Interviewer: The binder covers a patch of strands and adjoining loops on a BrnT family toxin from Hyphomicrobiales. The binder is a nanobody, and both chains are numbered sequentially.

The target sequence is MRSPRFTWDPAKNRLNLAKHGIAFEDVVSMFDGPRAERQDDRFDYGEIRNVAIGLANGHETTVIYTVNDDGQIRIISAWRSIEG

The starting nanobody is EVQLVESGGGLVQAGGSLRLSCAASGFISPNNLKYWYRQAPGKEREWVAAINYNGGADYADSVKGRFTISRDNSKNTVYLQMNSLKPEDTAVYYCNVNDLDAPLIVAKYWGQGTQVTVSS

Backbone model:
Amino acid sequence: MRSPRFTWDPAKNRLNLAKHGIAFEDVVSMFDGPRAERQDDRFDYGEIRNVAIGLANGHETTVIYTVNDDGQIRIISAWRSIEG
Amino acid sequence: EVQLVESGGGLVQAGGSLRLSCAASGFISPNNLKYWYRQAPGKEREWVAAINYNGGADYADSVKGRFTISRDNSKNTVYLQMNSLKPEDTAVYYCNVNDLDAPLIVAKYWGQGTQVTVSS
């Protein structure tokens, strides 16, 4: 087995860091703790997308992700959870 | 409208125990996270413990093995059992609920806090 547990588009990671101040590397720890999750069914994305909230390094974080056919978690976007 | 009310704080000797409660009034969806945070004077608020609706829990390293978070869904209440208390646990403890009510909509609720003071 050579597939990492997490994957992402490096260009999207750089944009997410620039826009939201959070790199996807810093989000992965959220997946080892308790989360609230639901499927993002607002659109037909051509894949199943999930929204999750939880803690990444002690900071409340929202993440959009999907699970690839081989079981990898592909992070699409993430930001600090804010009331709103 | 959801309101959170913490209780159970007080003055306790080092080595003692306290149980904090956070009762919610109003509806919270099943897709929620409940947290305990604490804030000592002059310090930033820090996360202590989290529990999801299924009972999955996690803890800050400073409290692992001493604190236990739990929930009673029938009473809409979350608890923090604090054992082996230390003076450094002195803080105002806050209950926080994040409710993922719809995609991309997180409703956040905070209690007023309850003071915990641990004397040496």
């Amino acid at each position: 087995m050579r597939s990492p547990r997490f994957t992402w588009d490096p260009a999207k990671n750089r944009l997410n860091l620039a826009k939201h101040g959070i790199a996807f590397e810093d989000v992965v720890s959220m997946f080892d703790g308790p989360r609230a999750e639901r499927q993002d069914d607002r659109f037909d994305y051509g894949e199943i997308r999930n929204v999750a909230i939880g803690l990444a390094n002690g900071h409340e974080t929202t993440v959009i992700y999907t699970v690839n056919d081989d079981g990898q978690i592909r992070i699409i976007s993430a930001w600090r959870s804010i009331e709103g | 409208e959801v309101q959170l009310v913490e209780s159970g704080g007080g003055l306790v000797q080092a080595g003692g125990s306290l149980r904090l409660s956070c009762a919610a009034s109003g509806f919270i969806s099943p897709n929620n996270l409940k947290y305990w945070y604490r804030q000592a004077p002059g310090k930033e608020r820090e996360w202590v413990a989290a529990i999801n609706y299924n009972g999955g829990a996690d803890y800050a390293d400073s409290v692992k093995g001493r604190f236990t978070i739990s929930r009673d869904n029938s009473k809409n209440t979350v608890y923090l059992q604090m054992n082996s208390l230390k003076p450094e646990d002195t803080a105002v403890y806050y209950c926080n609920v994040n409710d993922l009510d719809a995609p991309l909509i997180v409703a956040k609720y905070w209690g007023q806090g309850t003071q915990v003071t641990v004397s040496s």

What is that surface like?

Designer: The target's Pro34, Val51, Ile53 and Leu55 offer nonpolar surface, with charged Arg38, Arg42 and Glu60 around them. Every structure and binding effect here is computed, and none is measured.

Interviewer: What does the binder's glycine 56 to serine do, in CDR2?

Designer: It is predicted to be advantageous. Glycine only grazes the target's Pro34, whereas serine rests against the ring, probably filling a little empty space. This design becomes the incumbent, on which new replacements are made.

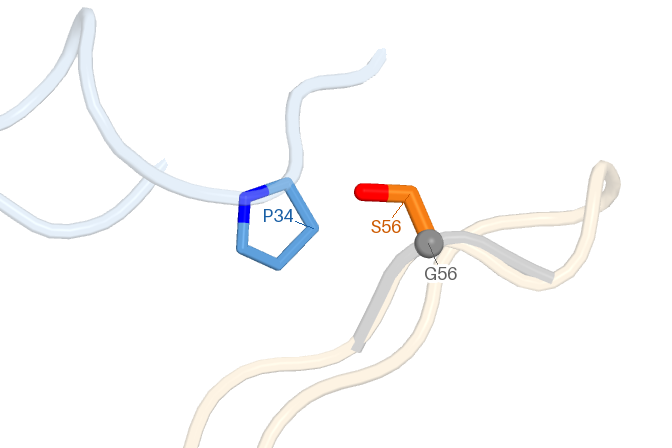
Glycine 56 to serine beside Pro34, with the old side chain gray, the new one orange and target residues blue. In every panel, a dashed line is a polar contact in that particular model; only those that persist from model to model count as bonds in the text.

Interviewer: And asparagine 31 to threonine, in CDR1?

Designer: That is predicted to be severely damaging. Asparagine lightly touches the target's Ala36, Glu37 and Arg38, and threonine leaves no reliable binding arrangement. Such faint contacts don't explain so large a loss.

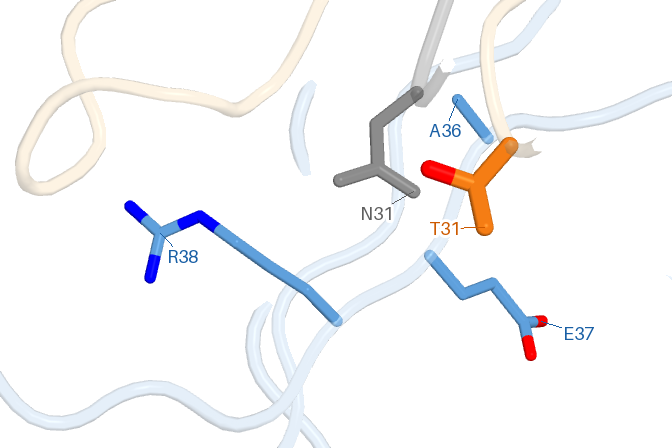
Asparagine 31 to threonine, with the target's Ala36, Glu37 and Arg38.

Interviewer: What about leucine 104 to glutamate, in CDR3?

Designer: The prediction is again very damaging. Leucine lies against the target's Arg42, Val51 and Trp79, while the glutamate design cannot be placed confidently. Even with an arginine nearby, a charge probably suits this greasy spot poorly.

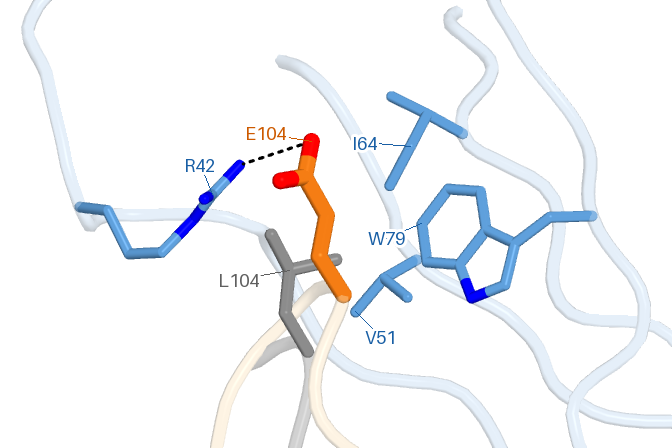
Leucine 104 to glutamate, with the target's Arg42, Val51, Ile64 and Trp79.

Interviewer: Leucine 100 to valine, in the same loop?

Designer: It is predicted to be heavily damaging. Leucine nestles among the target's Glu37, Arg38, Val51 and Ile53. Valine yields no dependable complex, perhaps because it is too short to span them.

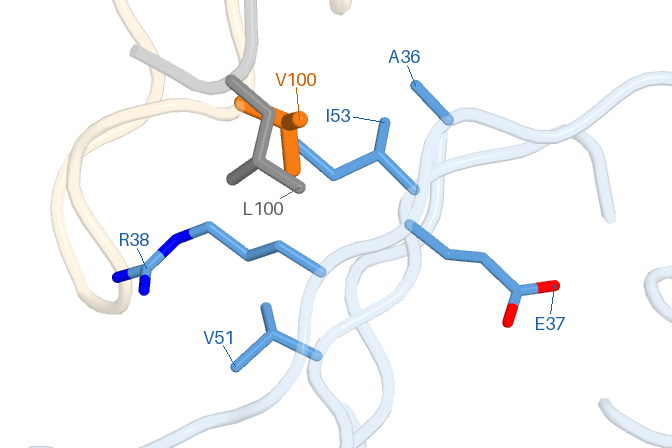
Leucine 100 to valine, with the target's Ala36, Glu37, Arg38, Val51 and Ile53.

Interviewer: How does serine 56 to alanine fare?

Designer: It is predicted to be tolerated, with little change. Alanine keeps the contact with the target's Pro34, so the hydroxyl seems dispensable. The binder's Lys108 also reaches the target's Gly84, but the incumbent keeps serine.

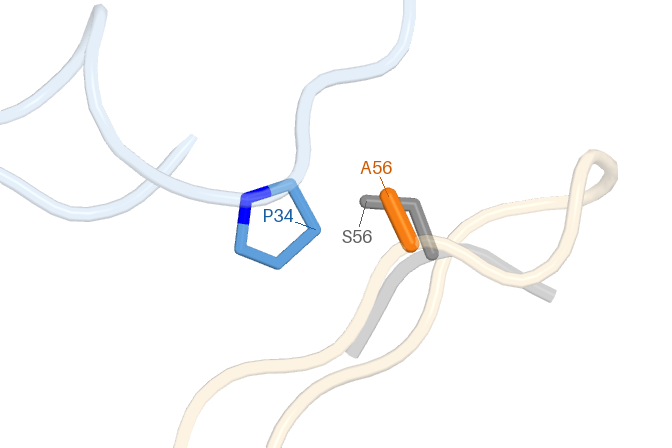
Serine 56 to alanine beside the target's Pro34.

Interviewer: Asparagine 98 to glutamate, in CDR3?

Designer: This is predicted to be damaging. Asparagine hydrogen-bonds to the target's Glu60. Glutamate instead presses a negative charge against that acid, and repulsion is the likely cost.

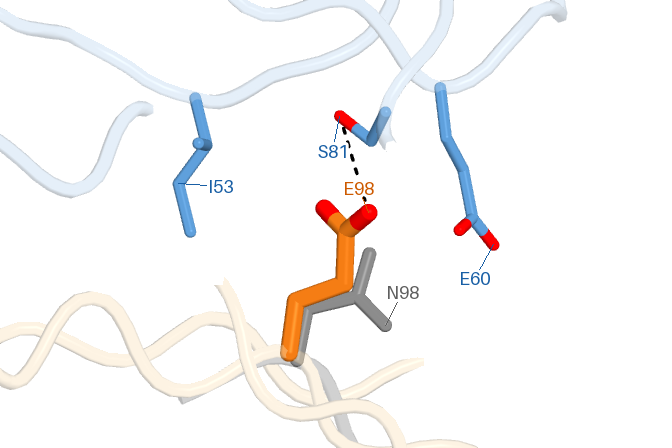
Asparagine 98 to glutamate, with the target's Ile53, Glu60 and Ser81.

Interviewer: What happens with asparagine 52 to histidine, in CDR2?

Designer: A strongly damaging effect is predicted. Asparagine touches the target's Pro34 and hydrogen-bonds to the backbone of Arg35. Histidine gives no trustworthy placement, possibly because its ring cannot reproduce that close fit.

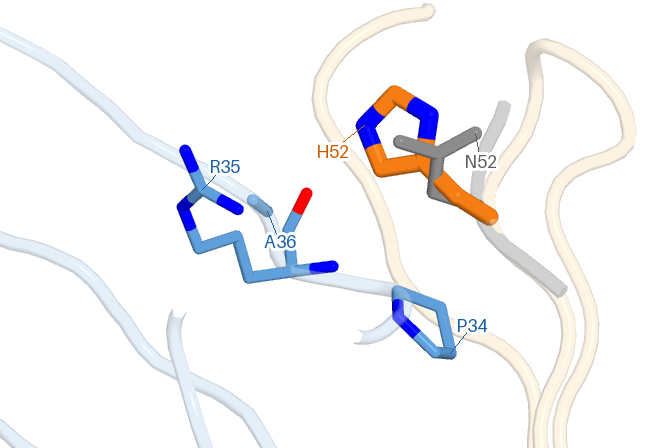
Asparagine 52 to histidine, with the target's Pro34, Arg35 and Ala36.

Interviewer: And tyrosine 35 to isoleucine, in CDR1?

Designer: That is predicted to be advantageous. Both residues contact the target's Leu55 and Glu60, but the smaller one may let its neighbours settle closer. The binder's Leu33 now meets Gly54, its Tyr37 meets Glu60, and its Asn98 meets Ile53. In exchange, its Asp101 loses a backbone hydrogen bond to Arg38, and its Leu104 leaves Arg42 and Trp79. Ile35 joins Ser56 in the incumbent.

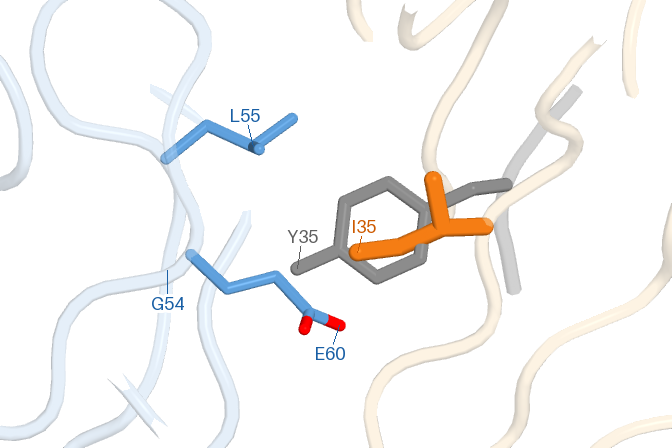
Tyrosine 35 to isoleucine, with the target's Gly54, Leu55 and Glu60.

Interviewer: Serine 56 to isoleucine?

Designer: The design is predicted to tolerate it, without gain. Isoleucine also leans on the target's Pro34, while the binder's Asn98 loses its hydrogen bond to Glu60. Extra bulk appears to add nothing, and serine stays.

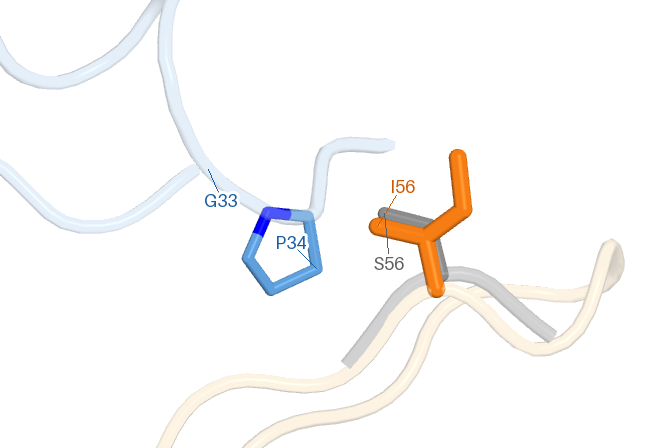
Serine 56 to isoleucine, with the target's Gly33 and Pro34.

Interviewer: What about leucine 33 to tryptophan, in CDR1?

Designer: It is predicted to be severely damaging. Leucine fits against the target's Pro34, Ile53 and Gly54. With tryptophan no convincing complex emerges, suggesting too little room for its rings.

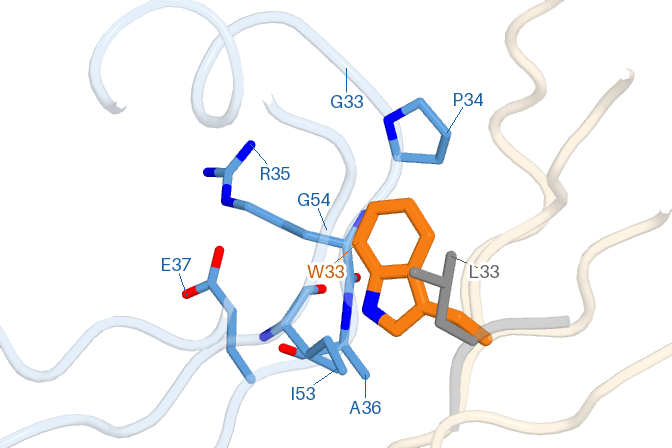
Leucine 33 to tryptophan, overlaid on the earlier design's pose, with target residues including Pro34, Ile53 and Gly54.

Interviewer: Alanine 102 to glutamate, in CDR3?

Designer: This one is predicted to be tolerated. Alanine's backbone hydrogen-bonds to the target's Arg38, which glutamate merely brushes. The binder's Asp101 regains its own bond to Arg38 and its Leu104 contacts Val51, while its Asn98 loses the bond to Glu60. These shifts may cancel, and alanine remains.

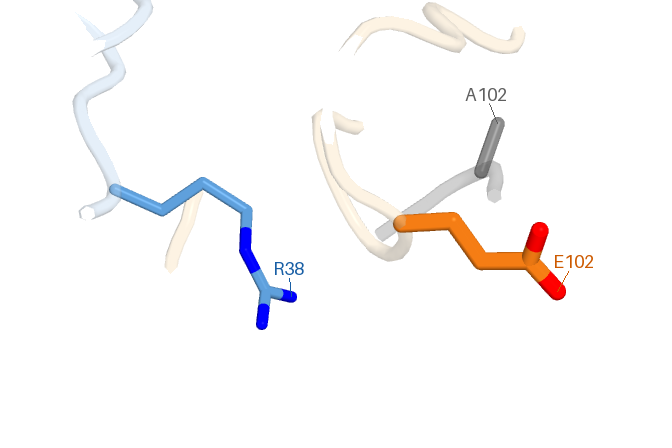
Alanine 102 to glutamate beside the target's Arg38.

Interviewer: How about leucine 33 to tyrosine?

Designer: The replacement is predicted to be very damaging. Tyrosine keeps the target's Ile53 and Gly54, touches Arg35 and hydrogen-bonds to Glu60, but loses Pro34. The binder's Tyr37 and Asn98 lose packing, though its Asp101 and Leu104 gain contacts. As with tryptophan, an aromatic ring seems too large here.

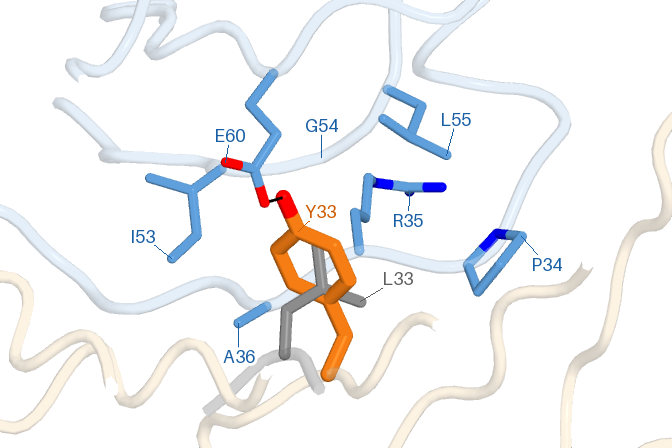
Leucine 33 to tyrosine, with target residues including Pro34, Arg35, Ile53, Gly54 and Glu60.

Interviewer: Lysine 108 to arginine, in CDR3?

Designer: It is predicted to be tolerated, and lysine stays. Lysine forms a salt bridge with the target's Glu60 and touches Ser81 and Ile82. Arginine keeps only Ser81, while the binder's Asp101 recovers its bond to Arg38. The salt bridge may therefore be expendable.

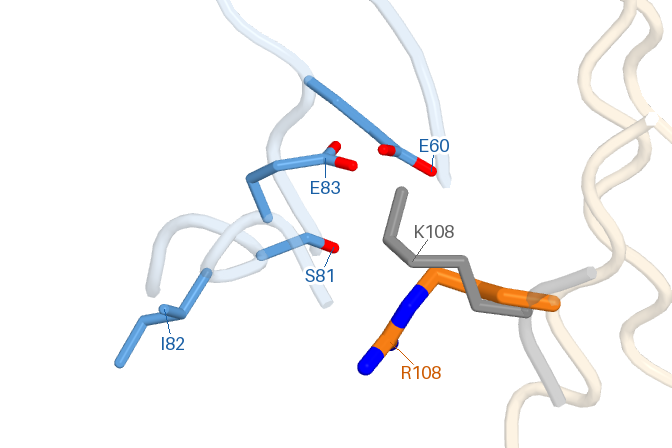
Lysine 108 to arginine, with the target's Glu60, Ser81, Ile82 and Glu83.

Interviewer: And leucine 100 to phenylalanine?

Designer: That is predicted to be damaging, though less drastically than valine. Phenylalanine retains most of leucine's contacts, but loses the target's Ile53 and the backbone hydrogen bond to Arg38. With both a smaller and a larger residue falling short, leucine's shape seems to matter.

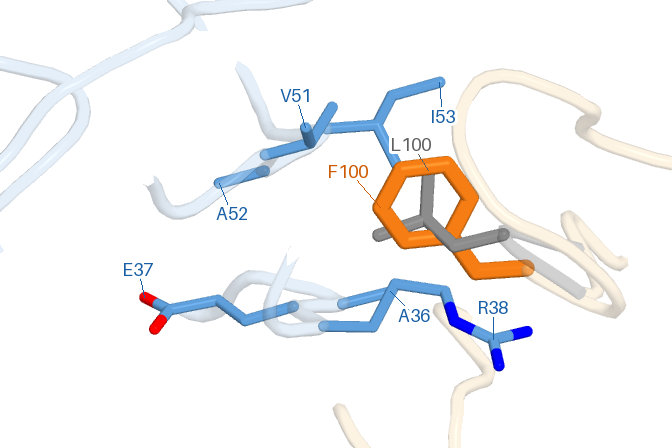
Leucine 100 to phenylalanine, with the target's Ala36, Glu37, Arg38, Val51, Ala52 and Ile53.

Interviewer: What does alanine 50 to arginine do, in CDR2?

Designer: It is predicted to be highly damaging. Alanine just skims the target's Pro34 and Leu55. Arginine leaves the binding arrangement uncertain, plausibly because a long, charged chain crowds that nonpolar surface.

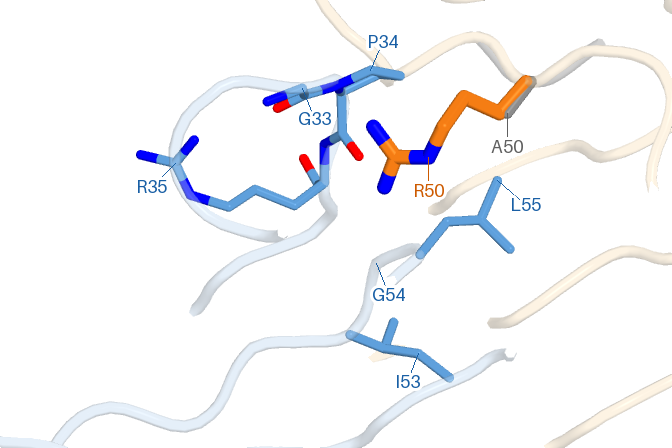
Alanine 50 to arginine, overlaid on the earlier design's pose, with target residues including Pro34 and Leu55.

Interviewer: Proline 103 to aspartate, in CDR3?

Designer: This is predicted to be advantageous, and it enters the incumbent. Proline grazes the target's Arg38 and Arg42, and aspartate only Arg42, so direct contact explains little. The binder's Asn31 now hydrogen-bonds to Arg38 and the backbone of Glu37, while its Tyr37 loses packing on Glu60 and its Leu100 on Ala36. A looser loop or attraction to the arginines might contribute.

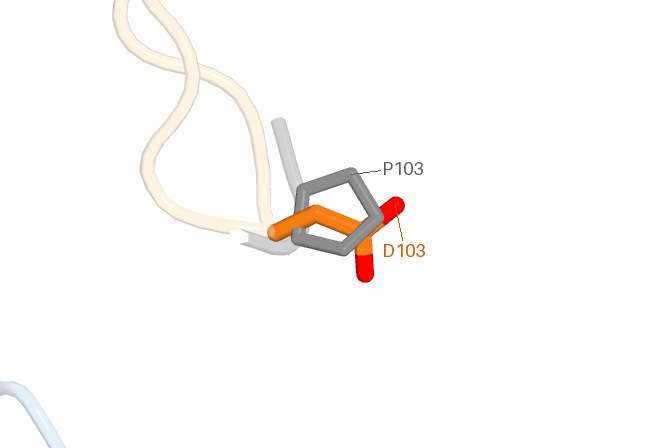
Proline 103 to aspartate, with no target residue close enough to be drawn.

Interviewer: Which design comes out best overall?

Designer: The one carrying Ile35, Ser56 and Asp103. It is predicted to be far better than the start, with moderate confidence in its interface.

Its sequence is EVQLVESGGGLVQAGGSLRLSCAASGFISPNNLKIWYRQAPGKEREWVAAINYNGSADYADSVKGRFTISRDNSKNTVYLQMNSLKPEDTAVYYCNVNDLDADLIVAKYWGQGTQVTVSS

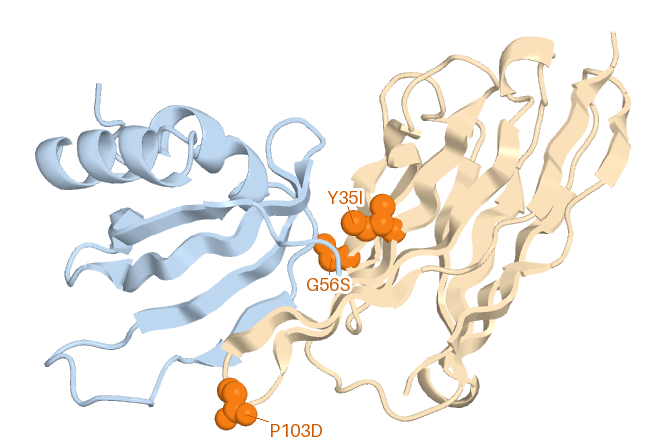
The final complex, with the target pale blue, the binder pale orange and side chains that differ from the start as orange spheres.

Interviewer: So what does this target want from a binder?

Designer: The predictions favor well-fitted aliphatic side chains on its nonpolar patch: the binder's Leu33 on Pro34 and Ile53, Ile35 on Leu55, Leu100 on Val51 and Ile53, and Leu104 on Val51. They favor asparagines at binder positions 31 and 52, bonding to the target's backbone, a side chain at 56 against Pro34, where a small one suffices, and aspartate over proline at 103. Positions 102 and 108 appear more forgiving. They disfavor aromatics at 33, valine or phenylalanine at 100, arginine at 50, glutamate at 104, and an acid at 98 facing the target's Glu60.